Researcher: This site on Ribonuclease D from Bacteroidota mixes exposed backbone, greasy patches and charged side chains. How does a minibinder satisfy all three?

Target: MADLIKHSRLGFDTETKPAFKRGQTHKVALMQLSTMEVCYLFRLNKIGYPDELDEIICNPDIKKIGLSLRDDFAAIRKRSDKKPQNFIDLQSFVDEYDIDDNGLQRIYAILFGKKISKNQRLSNWEASVLSEAQKNYAAMDAWACLRIYNHLISNGSE

Starting binder: EEEEEEEEENGGMSRIKISKPPRKMEDSFQEIIKKFKGKADKKSSETLKEDIKEYAKENGLDFDSDDVEIIYLALKYRQRKRN

Here is the predicted structure of the unmutated complex.
């Protein structure tokens, strides 16, 4: 937590256990906040939504970069009455940089010539123990959002 | 690669710290993009995608149709930035 508040920008993502039945929903199980060096994973299904996370999410001085944030905001509002502040949704933001609106994997590949994995996307994020593959996948997603944003704002006039 | 683990009281693996995402979580298309960089300006989208597929086959790369599309989009993006 002390490390996260030192940064003006963080990568953001969440993971939710897949719902395979009509009408079934699950609460967000994992929230990720990433610097360029370290990704922090918070298992909300185990610790709830602690005040220190809510403070970062609602802090107007810390920018959070994510992708397709509508569902994430809905999930946060189930757990807190405070409003998330200072979020950038890459899904719309990349239009300013002549990138067609695609998913995270496509945006990342377009910019960096590399493909990030989707193989843990539909895994059980409520598992009592997250696998190494799940942890690495979730960390990569949040970090990639930050990398994309930092790349675009530094190289936008190329 | 080094991963650091942080444990909180009562949760074990409830708060997890991952140092710099592992490079094993990403595959590189940079060589094939470099190979085709100058060729994207000269070919139809259909021809370019077919050439990408043939390159992958010749080099034993296990590309699916989504991989080919991703490489194509990356090439077109770089073409637009040059123009």
């Amino acid at each position: 937590m002390a490390d996260l508040i030192k940064h003006s920008r963080l990568g953001f993502d969440t993971e939710t256990k897949p719902a395979f039945k009509r009408g079934q929903t699950h609460k967000v199980a994992l929230m990720q906040l990433s610097t360029m060096e370290v990704c922090y994973l918070f298992r909300l299904n185990k610790i709830g939504y602690p005040d220190e996370l809510d403070e970062i999410i609602c802090n107007p001085d810390i920018k959070k970069i994510g992708l397709s944030l509508r569902d994430d905001f809905a999930a946060i509002r189930k757990r807190s009455d405070k409003k998330p502040q200072n979020f950038i949704d890459l899904q719309s933001f990349v239009d300013e940089y002549d990138i067609d609106d695609n998913g995270l994997q496509r945006i990342y590949a377009i910019l960096f010539g590399k493909k990030i994995s989707k193989n843990q996307r539909l895994s059980n994020w409520e598992a009592s123990v997250l696998s190494e593959a799940q942890k690495n996948y979730a960390a990569m997603d949040a970090w990639a959002c930050l990398r994309i944003y930092n790349h675009l704002i530094s190289n936008g006039s190329e | 690669e080094e991963e650091e683990e942080e444990e909180e009281e009562n949760g074990g693996m409830s708060r997890i710290k991952i140092s710099k995402p592992p490079r094993k979580m990403e595959d590189s298309f940079q060589e094939i993009i470099k190979k085709f960089k100058g060729k994207a300006d000269k070919k139809s989208s259909e021809t370019l995608k077919e050439d990408i597929k043939e390159y992958a086959k010749e080099n034993g790369l296990d590309f699916d149709s989504d991989d080919v599309e991703i490489i194509y989009l990356a090439l077109k993006y770089r073409q637009r930035k040059r123009n």

Modeller: The structures and binding verdicts here all come from computation, not experiment. Each trial mutates the baseline, the best binder so far.

Researcher: Take I16P+I18M. Binder I16 and I18 hydrogen-bond to the backbone of target L41 and C39, respectively. Is predicted binding stronger or weaker?

Modeller: Weaker, with no reliable pose. Proline lacks the amide hydrogen used in strand pairing, a plausible cause, though I18M may contribute.

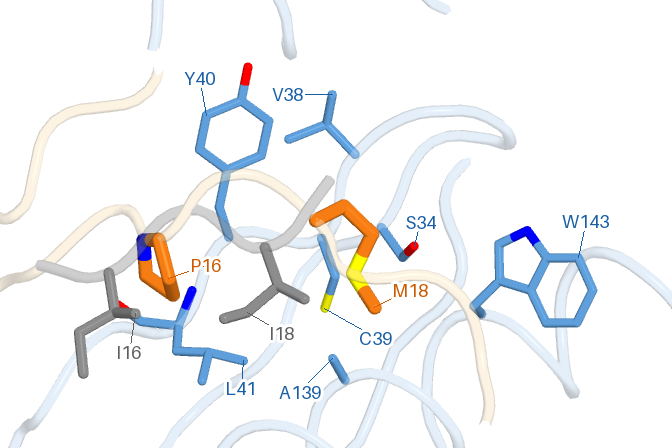
I16P+I18M overlaid on the earlier pose near target C39 and L41, with old side chains gray, new ones orange and target residues blue. Each close-up shows one of several predicted models, with close polar atoms joined by dashes; only those that persist from model to model count as bonds in the text.

Researcher: Binder D67 forms a salt bridge with target K115, while A74 grazes target A109 and I110. How does D67L+A74I look for binding?

Modeller: Poor; predicted binding deteriorates and the placement becomes uncertain. Leucine cannot pair charges, and isoleucine may crowd the helix contact.

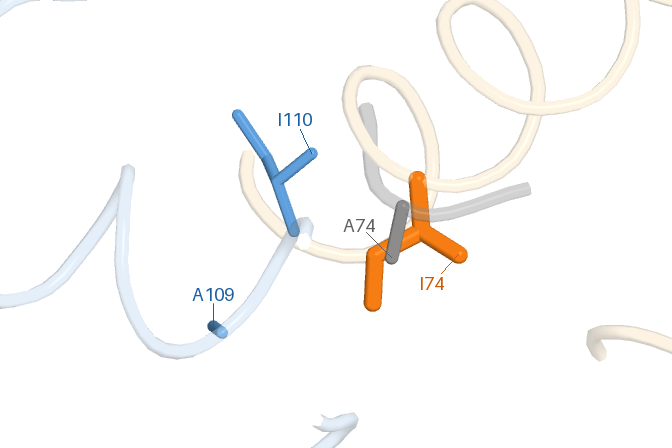
A74I beside target A109 and I110.

Researcher: Binder M13 brushes target R43 and K135; D27 bonds to target K115's backbone. Up, down or flat after M13I+D27H?

Modeller: Up, by prediction, making this the baseline. I13 settles against target F42 and I47, and H27 keeps the backbone bond. The added hydrophobic contact may help, but neither mutation is isolated.

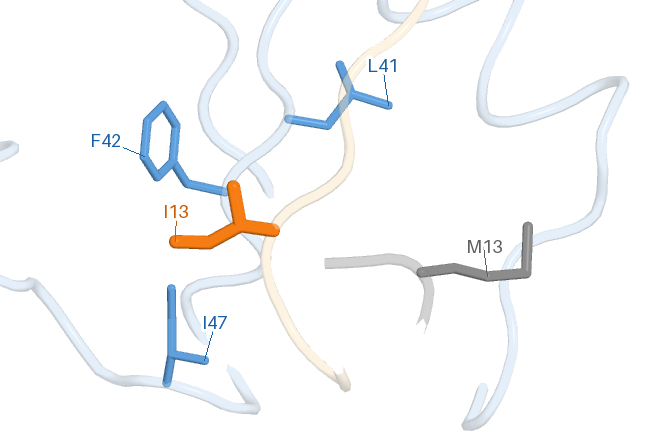
M13I near target F42 and I47, with the old binder overlaid on the new pose.

Researcher: Binder K17 skims target E37, and R78 hydrogen-bonds to the backbone of target I110 and L111. What does K17S+R78L do to affinity?

Modeller: Lowers it, in the model. S17 stays marginal, and L78 makes no lasting contact. Leucine's side chain cannot donate bonds to those carbonyls, which probably matters.

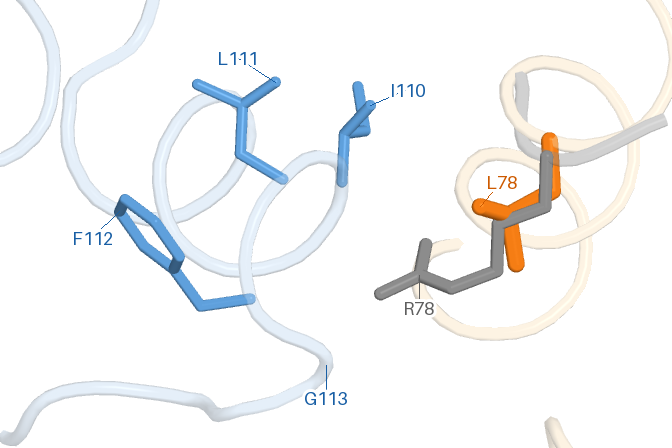
R78L near target I110 and L111.

Researcher: Binder G12 and F29 bond to the backbone of target R43 and G113, respectively, and F29 leans on target K115. Does G12W+F29T leave binding intact?

Modeller: No, predicted binding suffers greatly, with no dependable pose. Tryptophan may not suit the glycine's loop, and threonine offers less surface than phenylalanine.

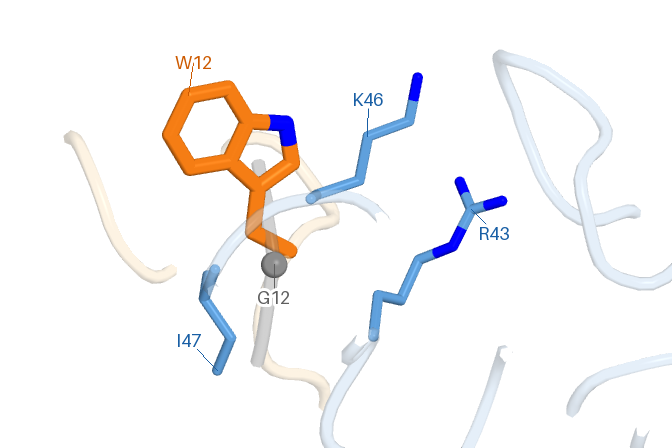
G12W near target R43, K46 and I47.

Researcher: Binder S14 now pairs with target L41's backbone, while K17 hardly reaches the target. Stronger or weaker with S14N+K17Y?

Modeller: Weaker, as modelled. The pose shifts: Y17 takes over the bond to target L41 and reaches target L130 and K135, while binder I13 loses its hydrophobic contacts. The strand seems to slip out of register.

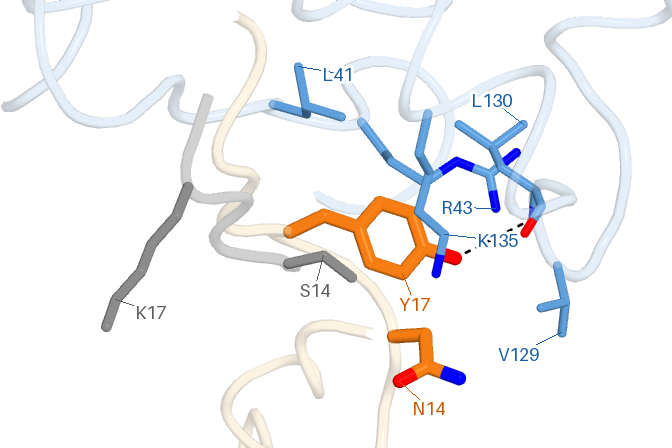
S14N+K17Y near target L41, L130 and K135, with the old binder overlaid on the new pose.

Researcher: Binder F29 rests against target K115, and R82 has no regular partner. How does F29I+R82N look?

Modeller: Poor; computed binding declines. I29 keeps the backbone bond to target G113 but loses K115, and N82 stays unengaged. The ring may cover the lysine's hydrocarbon stem better.

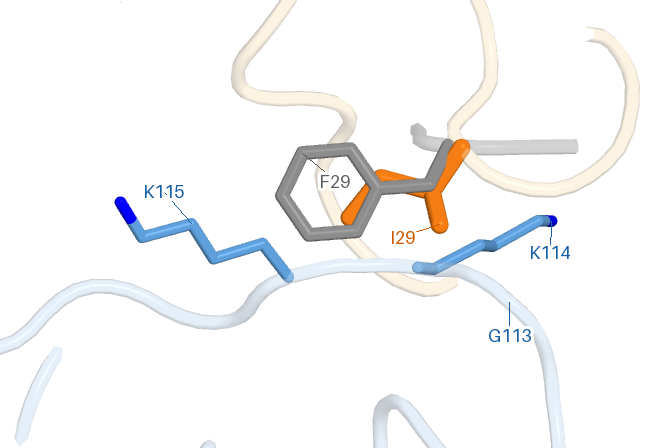
F29I beside target G113, K114 and K115.

Researcher: Binder S14 contacts target L41, and S28 lightly touches target G113 and K114. Up, down or flat after S14I+S28D?

Modeller: Flat, by prediction, so the baseline stays. I14 adds target R43 and K135, and D28 meets target K114. These extra contacts bring no evident benefit.

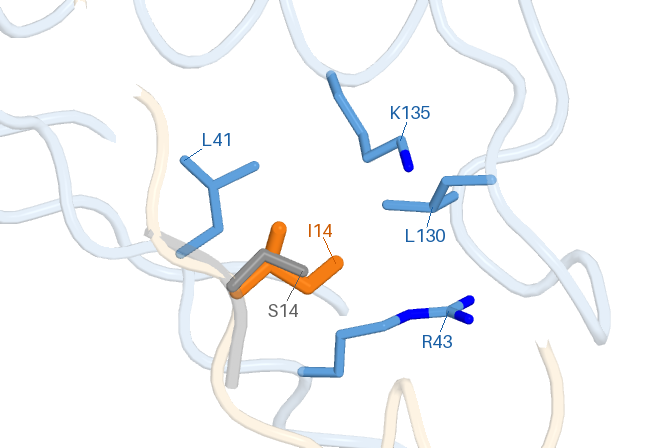
S14I among target L41, R43 and K135.

Researcher: Binder G11 has no stable contact, and F29 lies against target K115. What does G11D+F29I do to affinity?

Modeller: Lowers the predicted affinity. D11 only grazes target I47, while I29 touches target G113 and K114 but again misses K115. The repeat casts suspicion on F29I, though it never appears alone.

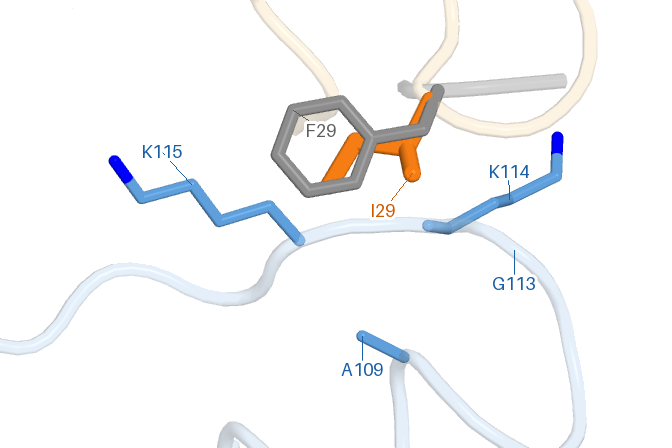
F29I near target G113, K114 and K115.

Researcher: Binder I13 touches target F42 and I47; I18 touches target V38, A139, M140 and W143. Does I13W+I18L leave binding intact?

Modeller: No, it impairs modelled binding. W13 loses target I47, and L18 gains target C39 but loses V38 and M140. Both remain hydrophobic, so shape probably matters.

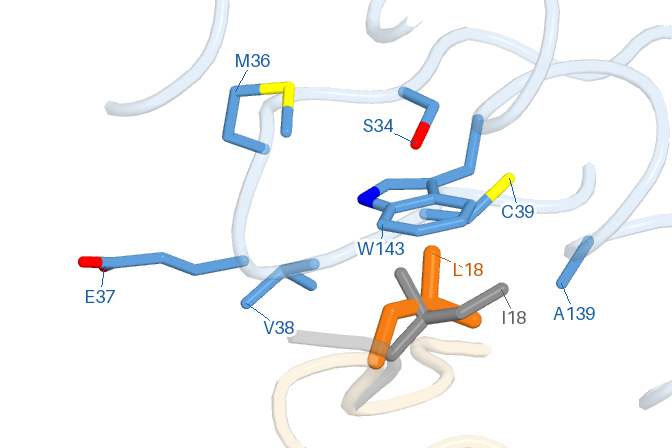
I18L near target C39, A139 and W143.

Researcher: Binder R15 lies over target V38 and hydrogen-bonds to target Y40; L73 meets target I110. Stronger or weaker with R15M+L73F?

Modeller: Weaker, the prediction says. M15 touches target M1, Y40 and F42 without that hydrogen bond, and F73 trades target I110 for R106. The strand's backbone pairing also changes, possibly adding to the cost.

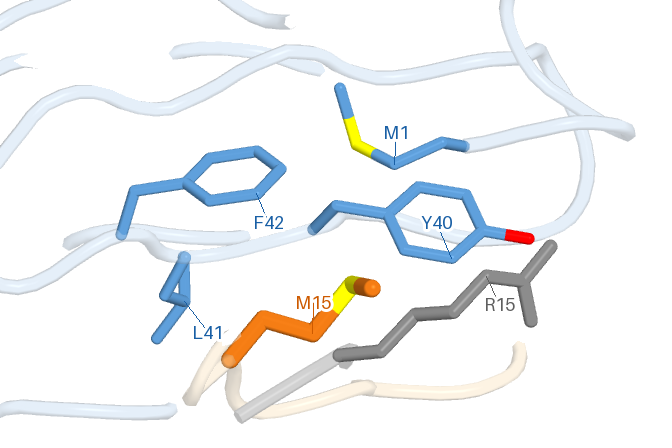
R15M near target M1, Y40 and F42, with the old binder overlaid on the new pose.

Researcher: Binder I33 just reaches target G113, and E69 just reaches target R106. How does I33F+E69Q look?

Modeller: Very poor; predicted binding drops sharply, leaving no trustworthy pose. Such faint contacts don't explain it, though the larger ring might disturb the binder's own core.

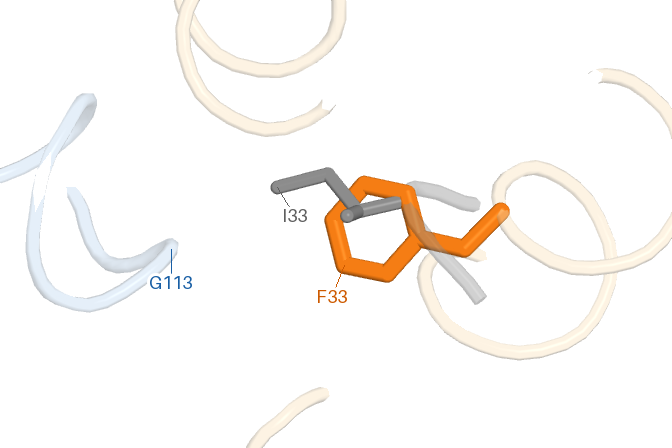
I33F near target G113, overlaid on the earlier pose.

Researcher: Binder I16 sits against target L41, K135 and A139, and I70 against target R106. Up, down or flat after I16M+I70Q?

Modeller: Up in the model, and this becomes the baseline. M16 keeps those neighbors and the backbone bond, now to target C39, while Q70 adds target A109. Flexible methionine may fit better, or polar glutamine may suit the arginine's surroundings.

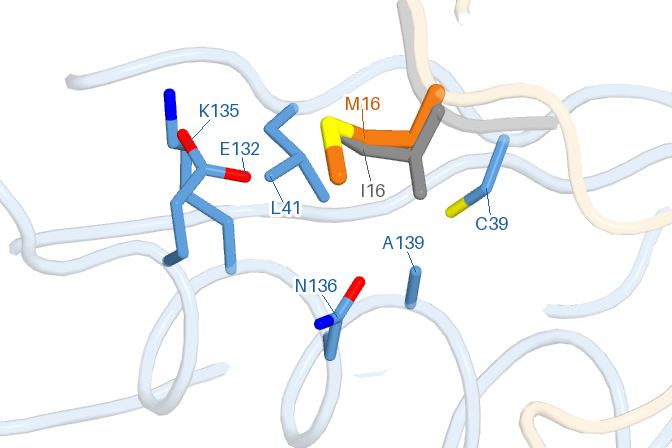
I16M among target C39, L41, K135 and A139.

Researcher: Binder S14 still pairs with target L41, and P22 has no persistent contact. What does S14I+P22R do to affinity?

Modeller: Raises the computed affinity, so both carry forward. I14 adds target K135. R22 lies along target M140 and W143, despite the nearby positive charges of target K114 and R147. The earlier flat result with S14I hints that arginine contributes, but that involved a different baseline and partner mutation.

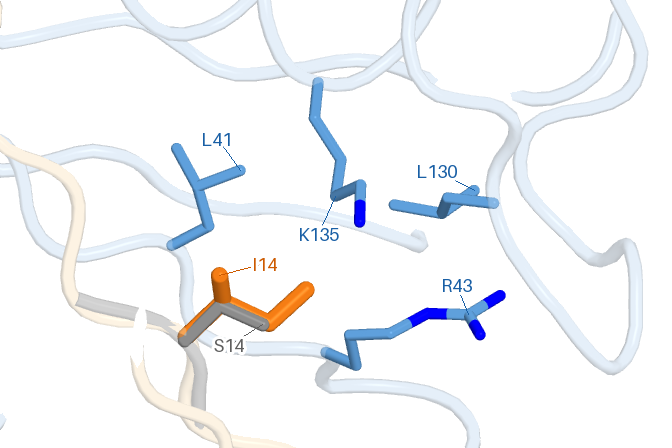
S14I near target L41 and K135.

Researcher: Binder G11 remains unengaged, while P21 nestles against target N136, A139 and M140. Does G11F+P21N leave binding intact?

Modeller: No, predicted binding weakens. F11 merely brushes target I47, N21 disengages, and binder K20 loses its salt bridge to target E132. Proline's compact, rigid ring probably helps seat this segment.

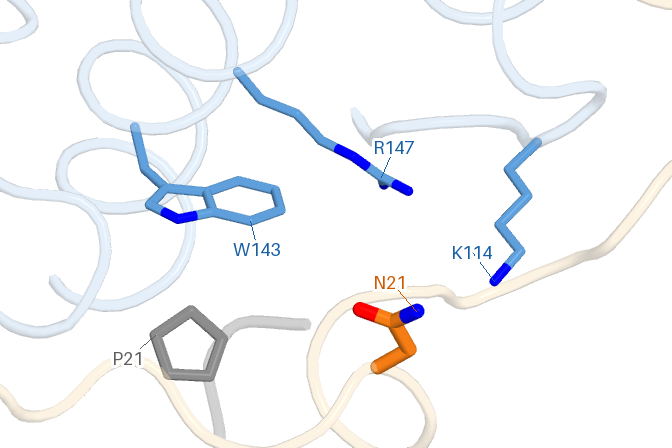
P21N near target K114, W143 and R147, with the old binder overlaid on the new pose.

Researcher: Binder M25 touches target S117, N136, Y137 and M140. Binder E26 hydrogen-bonds to target Y108 and forms salt bridges with target K114 and R147. Stronger or weaker with M25F+E26D?

Modeller: Far weaker, by prediction. F25 touches only target K115, and D26 loses those polar links. Aspartate may be too short, and phenylalanine too rigid for methionine's place.

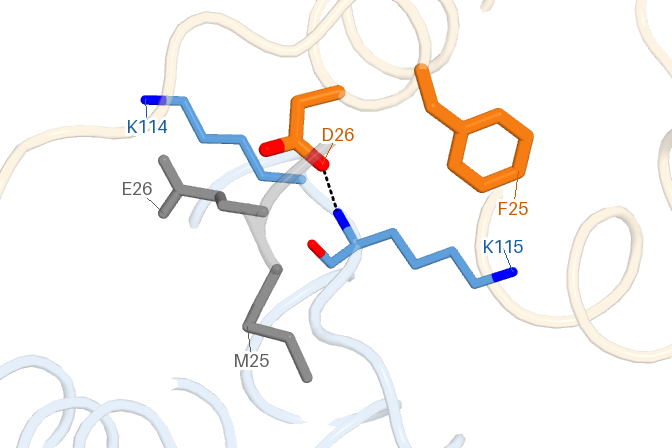
M25F+E26D near target K114 and K115, with the old binder overlaid on the new pose.

Researcher: Which design comes out best overall?

Modeller: The one carrying M13I+S14I+I16M+P22R+D27H+I70Q. It has a confidently modelled interface and far better predicted binding than the start.

Best binder: EEEEEEEEENGGIIRMKISKPRRKMEHSFQEIIKKFKGKADKKSSETLKEDIKEYAKENGLDFDSDDVEQIYLALKYRQRKRN

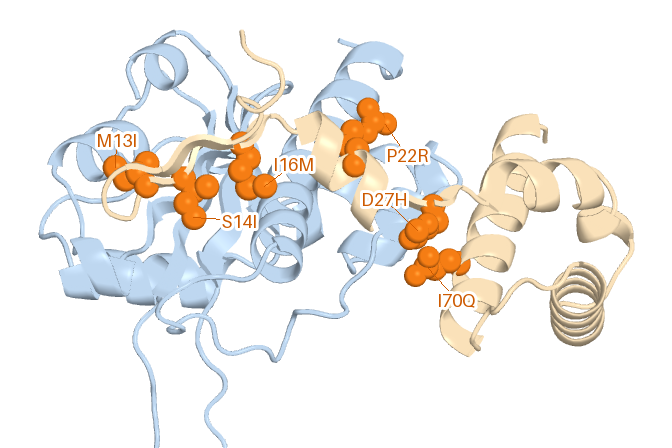
The final complex, with the target pale blue, the binder pale orange and side chains changed from the start as orange spheres.

Researcher: What does this target want from a binder?

Modeller: The predictions favor backbone pairing along target E37 to R43 and G113 to S117. The binder's hydrophobic side chains need the right shapes: I13 against target F42 and I47, M16 against target L41, and I18, P21 and M25 along the target helix bearing A139, M140 and W143. Binder F29 covers target K115, while L73 and Y77 meet target I110.

Among polar contacts, they favor binder E26 reaching target K114 and R147, D67 pairing with target K115, R15 bonding to target Y40, and R78 bonding to target I110's backbone. The best design also places binder R22 over target W143 and Q70 beside target R106.

They discourage proline in the pairing strand, bulky rings at binder positions 12, 13, 25 and 33, and shortening or removing charged partners. Every trial changes two residues, so each single-position preference remains an inference.